# Fitting an antibody to a strand flanked by charges

An exposed strand surrounded by charged side chains poses a mixed chemical problem. A binder must replace the water around its backbone, cover its nonpolar groups and accommodate acids and bases lying close together. Here such a site lay on a polymerase nucleotidyl transferase domain-containing protein from Azospirillum, and the binder was an antibody Fv. All structures and outcomes were computed rather than measured, and real binding may differ.

Target sequence: MAVVDTRNDEKLQILLDRIVPALEPEAVYLFGSRARGDFDEDSDYDLLVIVPDDAPKERRSAVFAHAAKSGTGIPADIVPCRRSFFEANRNQVGTLSYKATHEGVRVYTI

Starting design: VH: QVQLVQSGAEVKKPGASVKVSCKASGYTFTYDAIHWVRQAPGQGLEWMGYIIMRNGRTKYNEKFKGKATMTSDTSASTAYMELSSLRSDDTAVYYCARQNIKFDLYLDYWGQGTTVTVSS VL: DIVMTQSPSTLSASVGDRVTITCKASQSVQKYLAWYQQKPGKAPKLLITDATTLQSGVPSRFSGSGSGTEFTLTISSLQPDDFATYFCQQDEETPYTFGQGTKLEIK

The predicted pose of the binder on its target:
Amino acid sequence: MAVVDTRNDEKLQILLDRIVPALEPEAVYLFGSRARGDFDEDSDYDLLVIVPDDAPKERRSAVFAHAAKSGTGIPADIVPCRRSFFEANRNQVGTLSYKATHEGVRVYTI
Amino acid sequence: QVQLVQSGAEVKKPGASVKVSCKASGYTFTYDAIHWVRQAPGQGLEWMGYIIMRNGRTKYNEKFKGKATMTSDTSASTAYMELSSLRSDDTAVYYCARQNIKFDLYLDYWGQGTTVTVSS
Amino acid sequence: DIVMTQSPSTLSASVGDRVTITCKASQSVQKYLAWYQQKPGKAPKLLITDATTLQSGVPSRFSGSGSGTEFTLTISSLQPDDFATYFCQQDEETPYTFGQGTKLEIK
């Protein structure tokens, strides 16, 4: 895997500073072009946000997740995912959980 | 500067309980986790679990469920771990450690350790 | 649980030597592995995160490599301050298990 410097990615850190307080996730994975290193300045951040199975239904919705980045001006697809669903699917080819695990980079964890 | 200060050494008899404290200072307790790690004499490190200071959410190593109970007092910036029904093989040094969520996903600051000795 | 196995358990070496400590995981942990140094009577000190990222204030003679199931910690030129016990830890999934440790002793 080509080395992607996520710790010094200012836009990514801004997104995490919004996502973590809002969704209280167990983990966040970056996937897609920004994880592969074949991105340009306008490429979206693709984020899989792993939440506890007992997270309130509101905090598991895509609408709530996208609201967290409001006002940042940073294009991002923020997908919440329950821990149990992630674990069940992370080795199933064709799922976002698989893509995040095998092609992505974990950028936040507890 | 970040500091984790633990309560002092304890000597207990089998069957007793002990509560170890871990007072944190020098940073903001937003979403940081405090982890507990034990080290039996002459042995390696064993991860016991974590507690998220702000909301009290815990995750335990299954090995220590029923033995350890982790709690927090956010207003006192203090995490606690209680060990129940102590046995001689609970004799160990117990560390608390902070997970640095913003820049480092591993345990970057450790308390000094609390020695718990269980003997008859 | 993911079992982390270190080798060797004890390593004798002299000042100036290049030493390598290995850590094997029972299943892939991707790159999510840390290395710690522990001196007698003291808490562990974090050296390396994400298999290769050197922590601030850690001497550059320390380096880490590997991914998946096999990882190494290398000290390029051993100094007196480096005699200690070294642990790996995976944080891919809970429980976040440690290796059993490698004691680095003066020859």
């Amino acid at each position: 895997m080509a080395v992607v410097d996520t710790r010094n990615d200012e836009k990514l850190q801004i997104l995490l500073d919004r996502i973590v307080p809002a969704l209280e996730p167990e983990a966040v994975y970056l996937f897609g072009s920004r994880a592969r290193g074949d991105f340009d300045e306008d490429s979206d951040y693709d984020l899989l946000v792993i939440v506890p199975d007992d997270a309130p239904k509101e905090r598991r919705s895509a609408v709530f997740a996208h609201a967290a980045k409001s006002g940042t001006g940073i294009p991002a697809d923020i997908v919440p995912c329950r821990r149990s669903f992630f674990e069940a699917n992370r080795n199933q080819v064709g799922t976002l959980s698989y893509k995040a695990t095998h092609e992505g980079v974990r950028v936040y964890t507890i | 500067q970040v500091q984790l200060v633990q309560s002092g050494a304890e000597v207990k008899k089998p069957g007793a309980s002990v509560k170890v404290s871990c007072k944190a200072s020098g940073y903001t307790f937003t979403y940081d986790a405090i982890h507990w790690v034990r080290q039996a004499p002459g042995q390696g490190l064993e991860w016991m679990g974590y507690i998220i200071m702000r909301n009290g959410r815990t995750k335990y190593n299954e090995k220590f469920k029923g033995k350890a109970t982790m709690t927090s007092d956010t207003s006192a910036s203090t995490a606690y771990m209680e060990l129940s029904s102590l046995r001689s093989d609970d004799t160990a040094v117990y560390y608390c450690a902070r997970q640095n969520i913003k820049f480092d996903l591993y345990l970057d600051y450790w308390g000094q350790g609390t020695t718990v000795t269980v003997s008859s | 649980d993911i079992v982390m196995t270190q080798s060797p358990s004890t390593l004798s070496a002299s000042v100036g030597d290049r030493v390598t400590i290995t850590c094997k995981a029972s299943q892939s942990v991707q790159k999510y592995l840390a290395w710690y140094q522990q001196k007698p009577g003291k808490a562990p000190k974090l050296l390396i995160t994400d298999a290769t990222t050197l922590q601030s204030g850690v001497p550059s003679r320390f380096s880490g490599s590997g991914s998946g199931t096999e990882f190494t910690l290398t000290i390029s030129s051993l100094q007196p301050d480096d005699f200690a016990t070294y642990f790996c830890q995976q944080d891919e999934e809970t429980p976040y298990t440690f290796g059993q440790g490698t004691k680095l002793e003066i020859k």

Numbering is sequential along each chain, and antibody residues are labelled heavy or light. In the starting model, both chains met the target's C-terminal stretch, from R106 to I110. Around it, the light chain reached target R7 and R90, while the heavy chain reached target D17 and D54. Each mutant was built on the running best, initially the starting design, and compared with it.

## The C-terminal backbone

Heavy Q99E + light T53I was predicted to be strongly deleterious. Heavy Q99, in CDR-H3, had hydrogen-bonded to the backbone of target T109 and rested against I110, while light T53, in CDR-L2, had only grazed target R7. The mutant could not be placed reliably on the target. Glutamate adds a charge and lacks glutamine's side-chain hydrogen-bond donor, which might have spoiled the backbone contact, but neither substitution was examined alone.

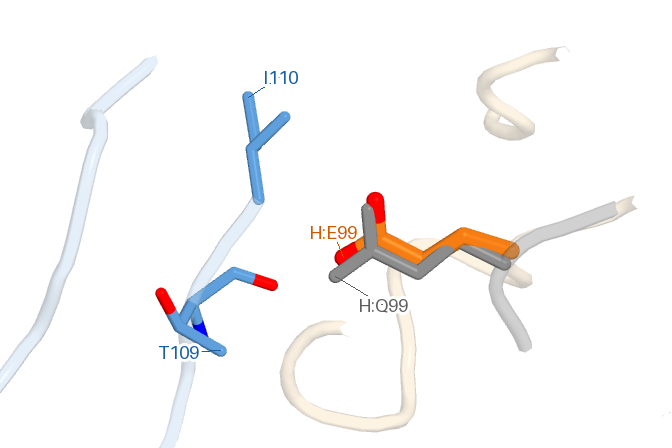
Heavy Q99E beside target T109 and I110, with the old side chain in gray, the new one in orange and target residues in blue. Throughout, dashed lines are the polar contacts of just the one model drawn; some don't hold up in repeat predictions, and the text doesn't count them.

Light Y32Q + light T49Q was predicted to be severely damaging. In CDR-L1, light Y32 had lain against target R106 and hydrogen-bonded to its backbone; light T49, a framework residue, had hydrogen-bonded to target R7. No dependable complex emerged. Glutamine can form hydrogen bonds, but it offers neither tyrosine's flat ring nor threonine's short reach, so either replacement could have been responsible.

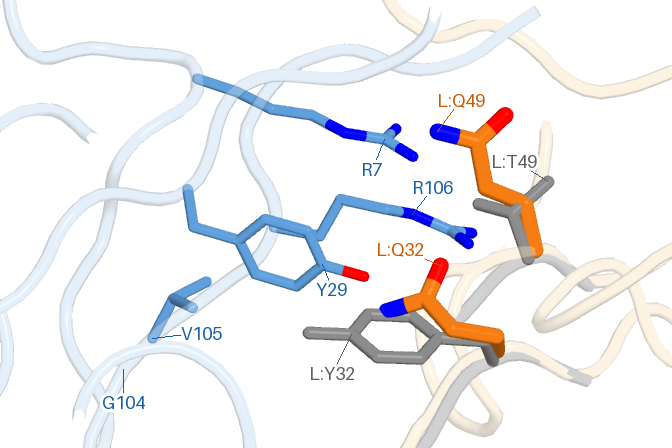
Light Y32Q + light T49Q with target R7, Y29 and R106.

Light Y32W, on its own, was predicted to be highly deleterious. The side chain remained aromatic, yet the antibody's placement became uncertain. Tryptophan is larger than tyrosine and has no hydroxyl, suggesting that the fit against target R106 and its backbone depended on both ring size and the position of the polar group.

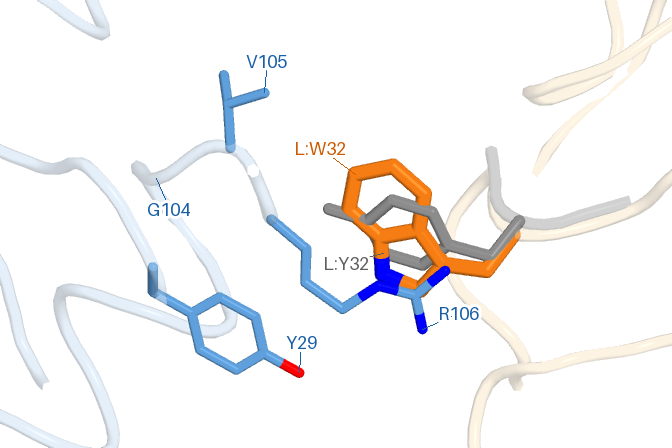
Light Y32W near target Y29, G104, V105 and R106.

## The flanking helices and loops

Heavy Y31R, in CDR-H1, was predicted to be neutral. Tyrosine had covered target V20 and P21. Arginine kept the V20 contact and exchanged P21 for a hydrogen bond to target Q13 and a salt bridge with D17. Elsewhere, heavy Y106 gained packing and a hydrogen bond with target R7. The new polar contacts may merely have repaid the cost of shedding water and losing the ring. The substitution was not kept.

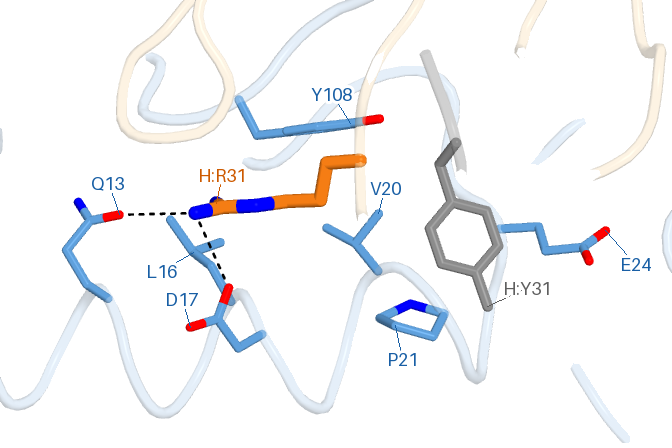
Heavy Y31R facing target Q13, D17, V20 and P21.

For light E92R, in CDR-L3, the predicted effect was severely damaging. Glutamate had formed a salt bridge with target R90, and after the charge reversal the model gave no trustworthy arrangement of the partners. Repulsion was a plausible cause, since the new arginine was introduced close to both target R90 and R106.

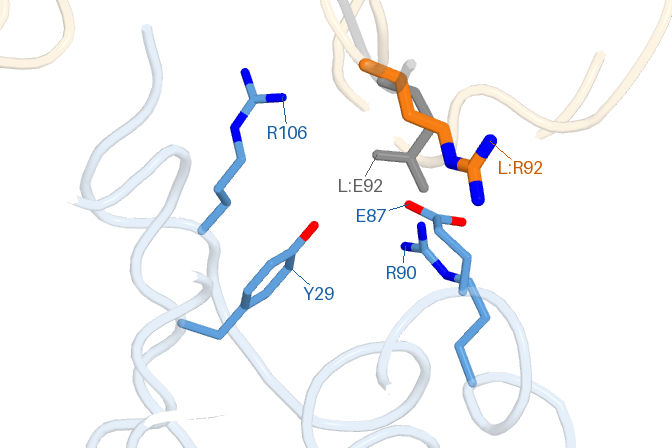
Light E92R among target Y29, E87, R90 and R106.

## CDR-H3 beside the terminal strand

Heavy L105S was predicted to be beneficial, and this mutant became the running best. Leucine had leaned against target Y108, whereas serine made no persistent contact with the target. The contacts therefore did not explain the gain. A small polar residue may have allowed CDR-H3 to settle more comfortably beside the strand than a bulky hydrophobic one did.

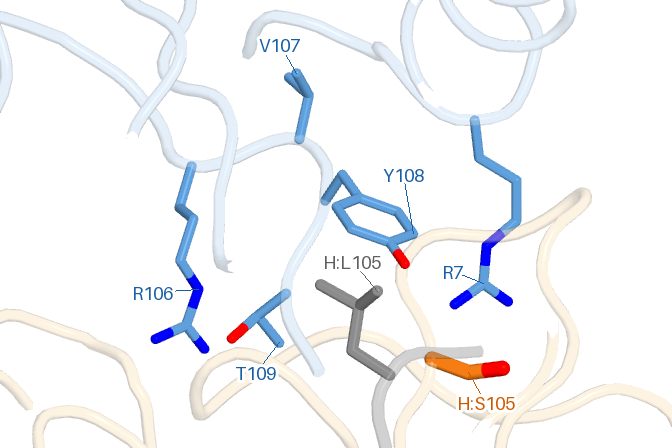
Heavy L105S alongside target R7 and R106 through T109.

Heavy N100D + heavy F103Y was predicted to be tolerated, with no clear gain, and was not carried forward. Neither asparagine nor aspartate at heavy position 100 engaged the target consistently. Heavy F103 had packed against target R7, while tyrosine only brushed R7, Y108 and T109. Either that packing mattered little or the substitutions offset each other.

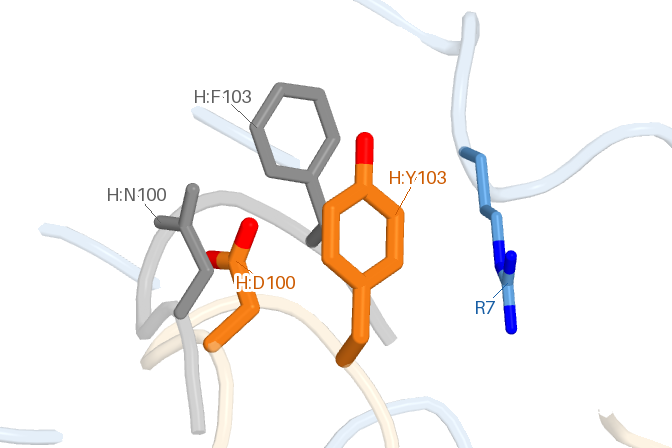
Heavy N100D + heavy F103Y with target R7.

## CDR-L1, CDR-H1 and CDR-L3

Light Q30Y was predicted to be strongly damaging. This CDR-L1 glutamine had made only glancing contact with target T101 and H102, yet with tyrosine there was no reliable model of the complex. The rigid ring may have been too bulky for the space beside that helix. A faint contact need not mean that there is room for a larger residue.

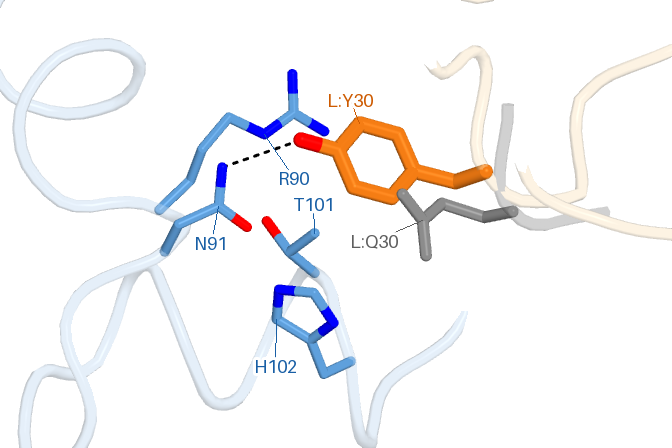
Light Q30Y near target R90, N91, T101 and H102.

In CDR-H1, heavy A33P was predicted to be deleterious. Proline packed against target I110, which alanine had scarcely reached. However, heavy R54 lost a salt bridge with target E24, and heavy F103 lost its packing against target R7. Proline restricts the backbone and removes an amide hydrogen, so it may have gained local contact by displacing the neighbouring loops.

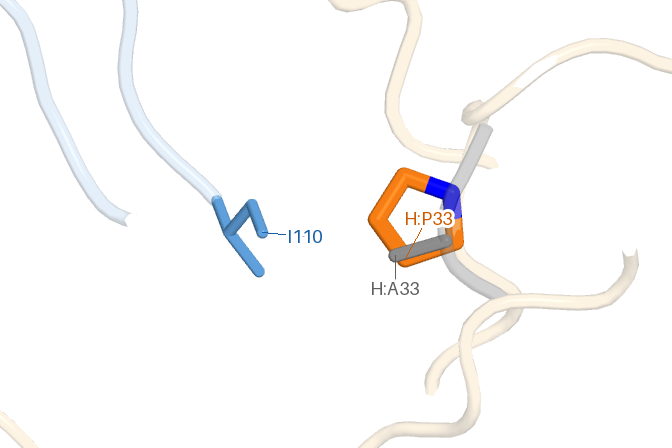
Heavy A33P next to target I110.

Light E92D was predicted to be advantageous, and it joined heavy L105S in the running best. Aspartate preserved the salt bridge with target R90, and neighbouring light E93 now paired with R90 too, although the bridge from heavy R54 to target E24 disappeared. Read alongside light E92R, this suggested that the position favored a negative charge, with the shorter acid perhaps positioning CDR-L3 better.

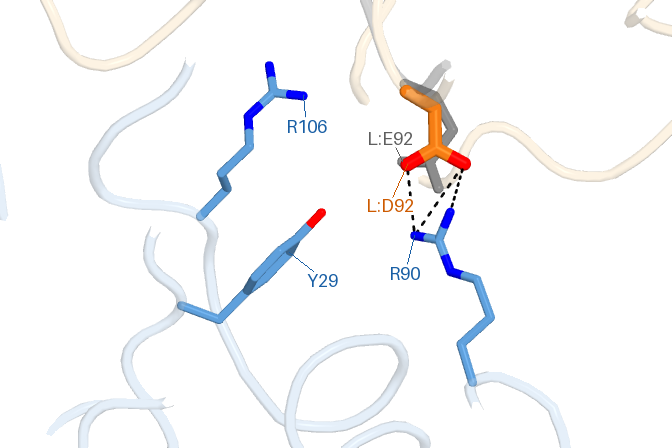
Light E92D with target Y29, R90 and R106.

## CDR-H3 between helix and strand

Heavy F103Y, now made alone, was predicted to be neutral and was not retained. In the running best, phenylalanine had contacted target R7, Q13 and V107. Tyrosine instead lay against target L16, D17, V20 and Y108 and hydrogen-bonded to D17, while heavy S105 gained packing against target T109. The ring apparently had alternative resting places of similar value.

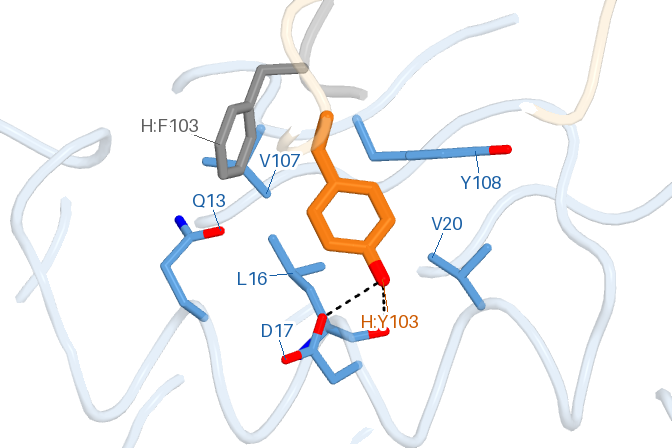
Heavy F103Y among target Q13, L16, D17, V20, V107 and Y108.

The prediction for heavy S105I was a damaging effect. Serine had skimmed target T109 and I110; isoleucine just reached R7. The backbone of heavy F103 gained a hydrogen bond to target R7, but heavy N55 lost one to target E24. With both leucine and isoleucine ranking below serine, hydrophobic bulk seemed poorly suited to this part of the loop.

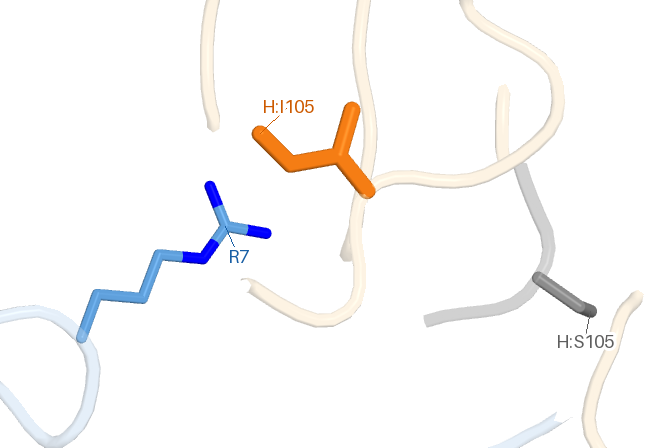
Heavy S105I near target R7.

## The heavy-chain rim

Heavy R57H, in CDR-H2, was predicted to be highly deleterious. Arginine had stretched across target P52 to form a salt bridge with D54, and histidine maintained neither contact. Being shorter and mostly uncharged at neutral pH, histidine probably lacked both the reach and the charge for this target loop.

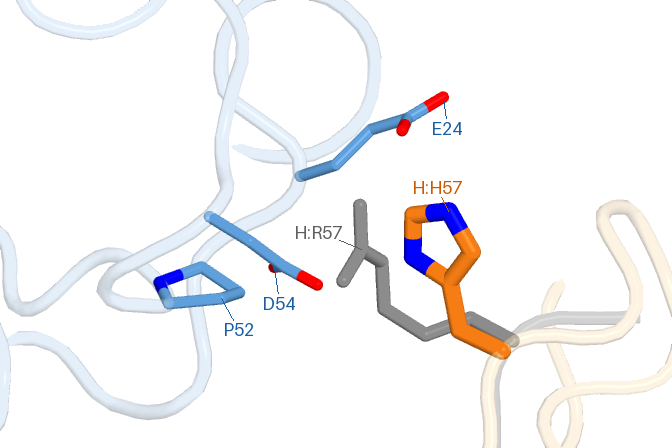
Heavy R57H opposite target E24, P52 and D54.

Heavy K102N was predicted to be damaging. In the running best, this CDR-H3 lysine had formed a salt bridge with target D17, hydrogen-bonded to Q13, packed against Y108 and paired its backbone with that of T109. Asparagine retained only a slight touch on Q13. New packing between light T53 and target R7 apparently did not compensate for losing the long, charged side chain.

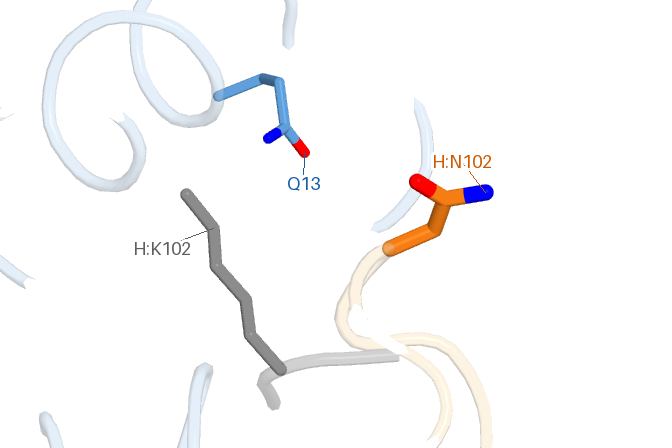
Heavy K102N beside target Q13.

Heavy R57K was predicted to be deleterious, though less so than histidine at that position. Lysine preserved the positive charge but held on to neither target P52 nor D54. Charge may therefore have helped, while the contacts themselves seemed to require arginine's longer reach and broad, flat guanidinium group.

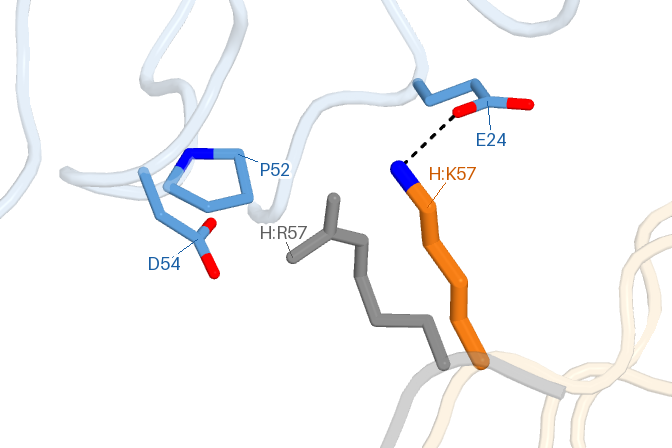
Heavy R57K opposite target E24, P52 and D54.

For heavy T30F, in CDR-H1, the predicted effect was neutral, and the running best stayed unchanged. Neither threonine nor phenylalanine made lasting contact with the target. Heavy R54 regained its salt bridge with target E24 without an evident benefit, consistent with that bridge contributing little.

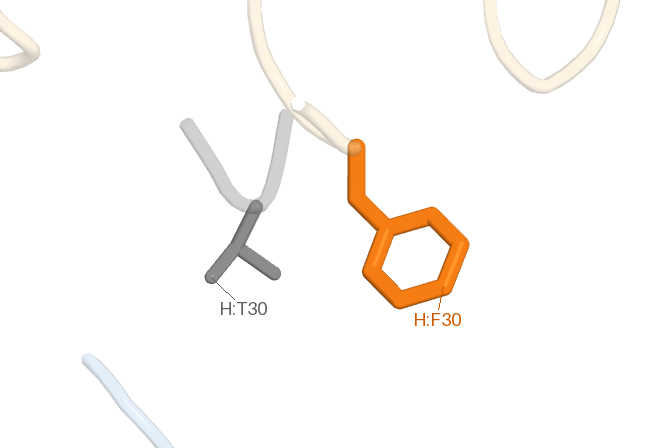
Heavy T30F, with no target residue close enough to be drawn.

## CDR-H3 and the base of CDR-H2

Heavy I101L + heavy D104R was predicted to be beneficial, and both substitutions entered the running best. Heavy I101 had grazed target R7, whereas leucine had no regular target contact. Heavy D104 had formed a salt bridge with target R7; arginine gave this up and only brushed T6, R7, V107 and T109. Meanwhile, light T53 gained packing against target R7. That residue may have been freed to settle against the light chain, but the contacts offered no clear explanation, and neither substitution could be credited alone.

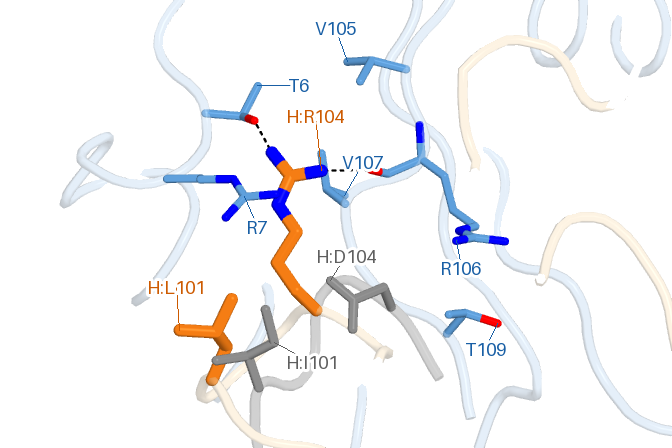
Heavy I101L + heavy D104R near target T6, R7, V107 and T109.

Heavy Y50E + heavy K102E was predicted to be severely deleterious. Heavy Y50 had packed against target I110, while heavy K102 by now only skimmed target Q13. The mutant had no convincing placement on the target. One glutamate replaced a ring beside a hydrophobic residue, and the other put negative charge in the vicinity of target D17. Either could have been costly, and their effects could not be separated.

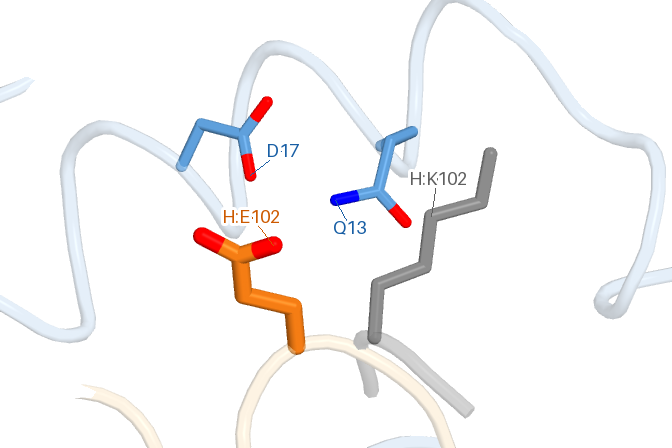
Heavy K102E with target Q13 and D17.

## The interface as a whole

The best design overall carried heavy I101L + heavy D104R + heavy L105S + light E92D, a combination predicted to be strongly advantageous relative to the start.

Final design: VH: QVQLVQSGAEVKKPGASVKVSCKASGYTFTYDAIHWVRQAPGQGLEWMGYIIMRNGRTKYNEKFKGKATMTSDTSASTAYMELSSLRSDDTAVYYCARQNLKFRSYLDYWGQGTTVTVSS VL: DIVMTQSPSTLSASVGDRVTITCKASQSVQKYLAWYQQKPGKAPKLLITDATTLQSGVPSRFSGSGSGTEFTLTISSLQPDDFATYFCQQDDETPYTFGQGTKLEIK

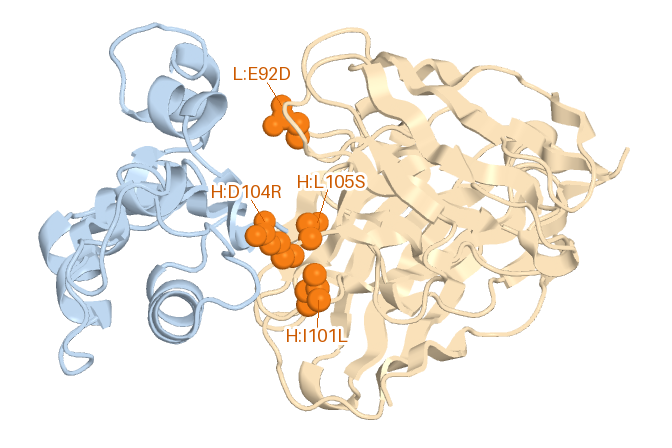
The whole final complex, with the target in pale blue, the binder in pale orange and side chains that differ from the start as orange spheres.

In the confidently modelled final complex, the target's C-terminal stretch carried the centre of the interface. Light Y32 and D91 held target R106, heavy Y50 and I52 covered target I110, and light Y96 hydrogen-bonded to the I110 backbone. Around this centre, light T49, D50 and T53 and heavy F103 gathered about target R7, and heavy K59 paired with target E26. Several of these positions were never varied alone, so their individual importance remained uncertain.

The predictions favored tyrosine at light 32 against target R106, a short acid at light 92 opposite target R90, arginine at heavy 57 reaching target P52 and D54, and a small polar residue at heavy 105. They preferred lysine to asparagine at heavy 102, and supported heavy L101 and R104 as a pair. Heavy positions 30, 31 and 103 accepted the alternatives tried. The choices they disfavored were positive charge at light 92, a bulky ring at light 30, tryptophan at light 32, proline at heavy 33, shorter side chains at heavy 57 and hydrophobic bulk at heavy 105.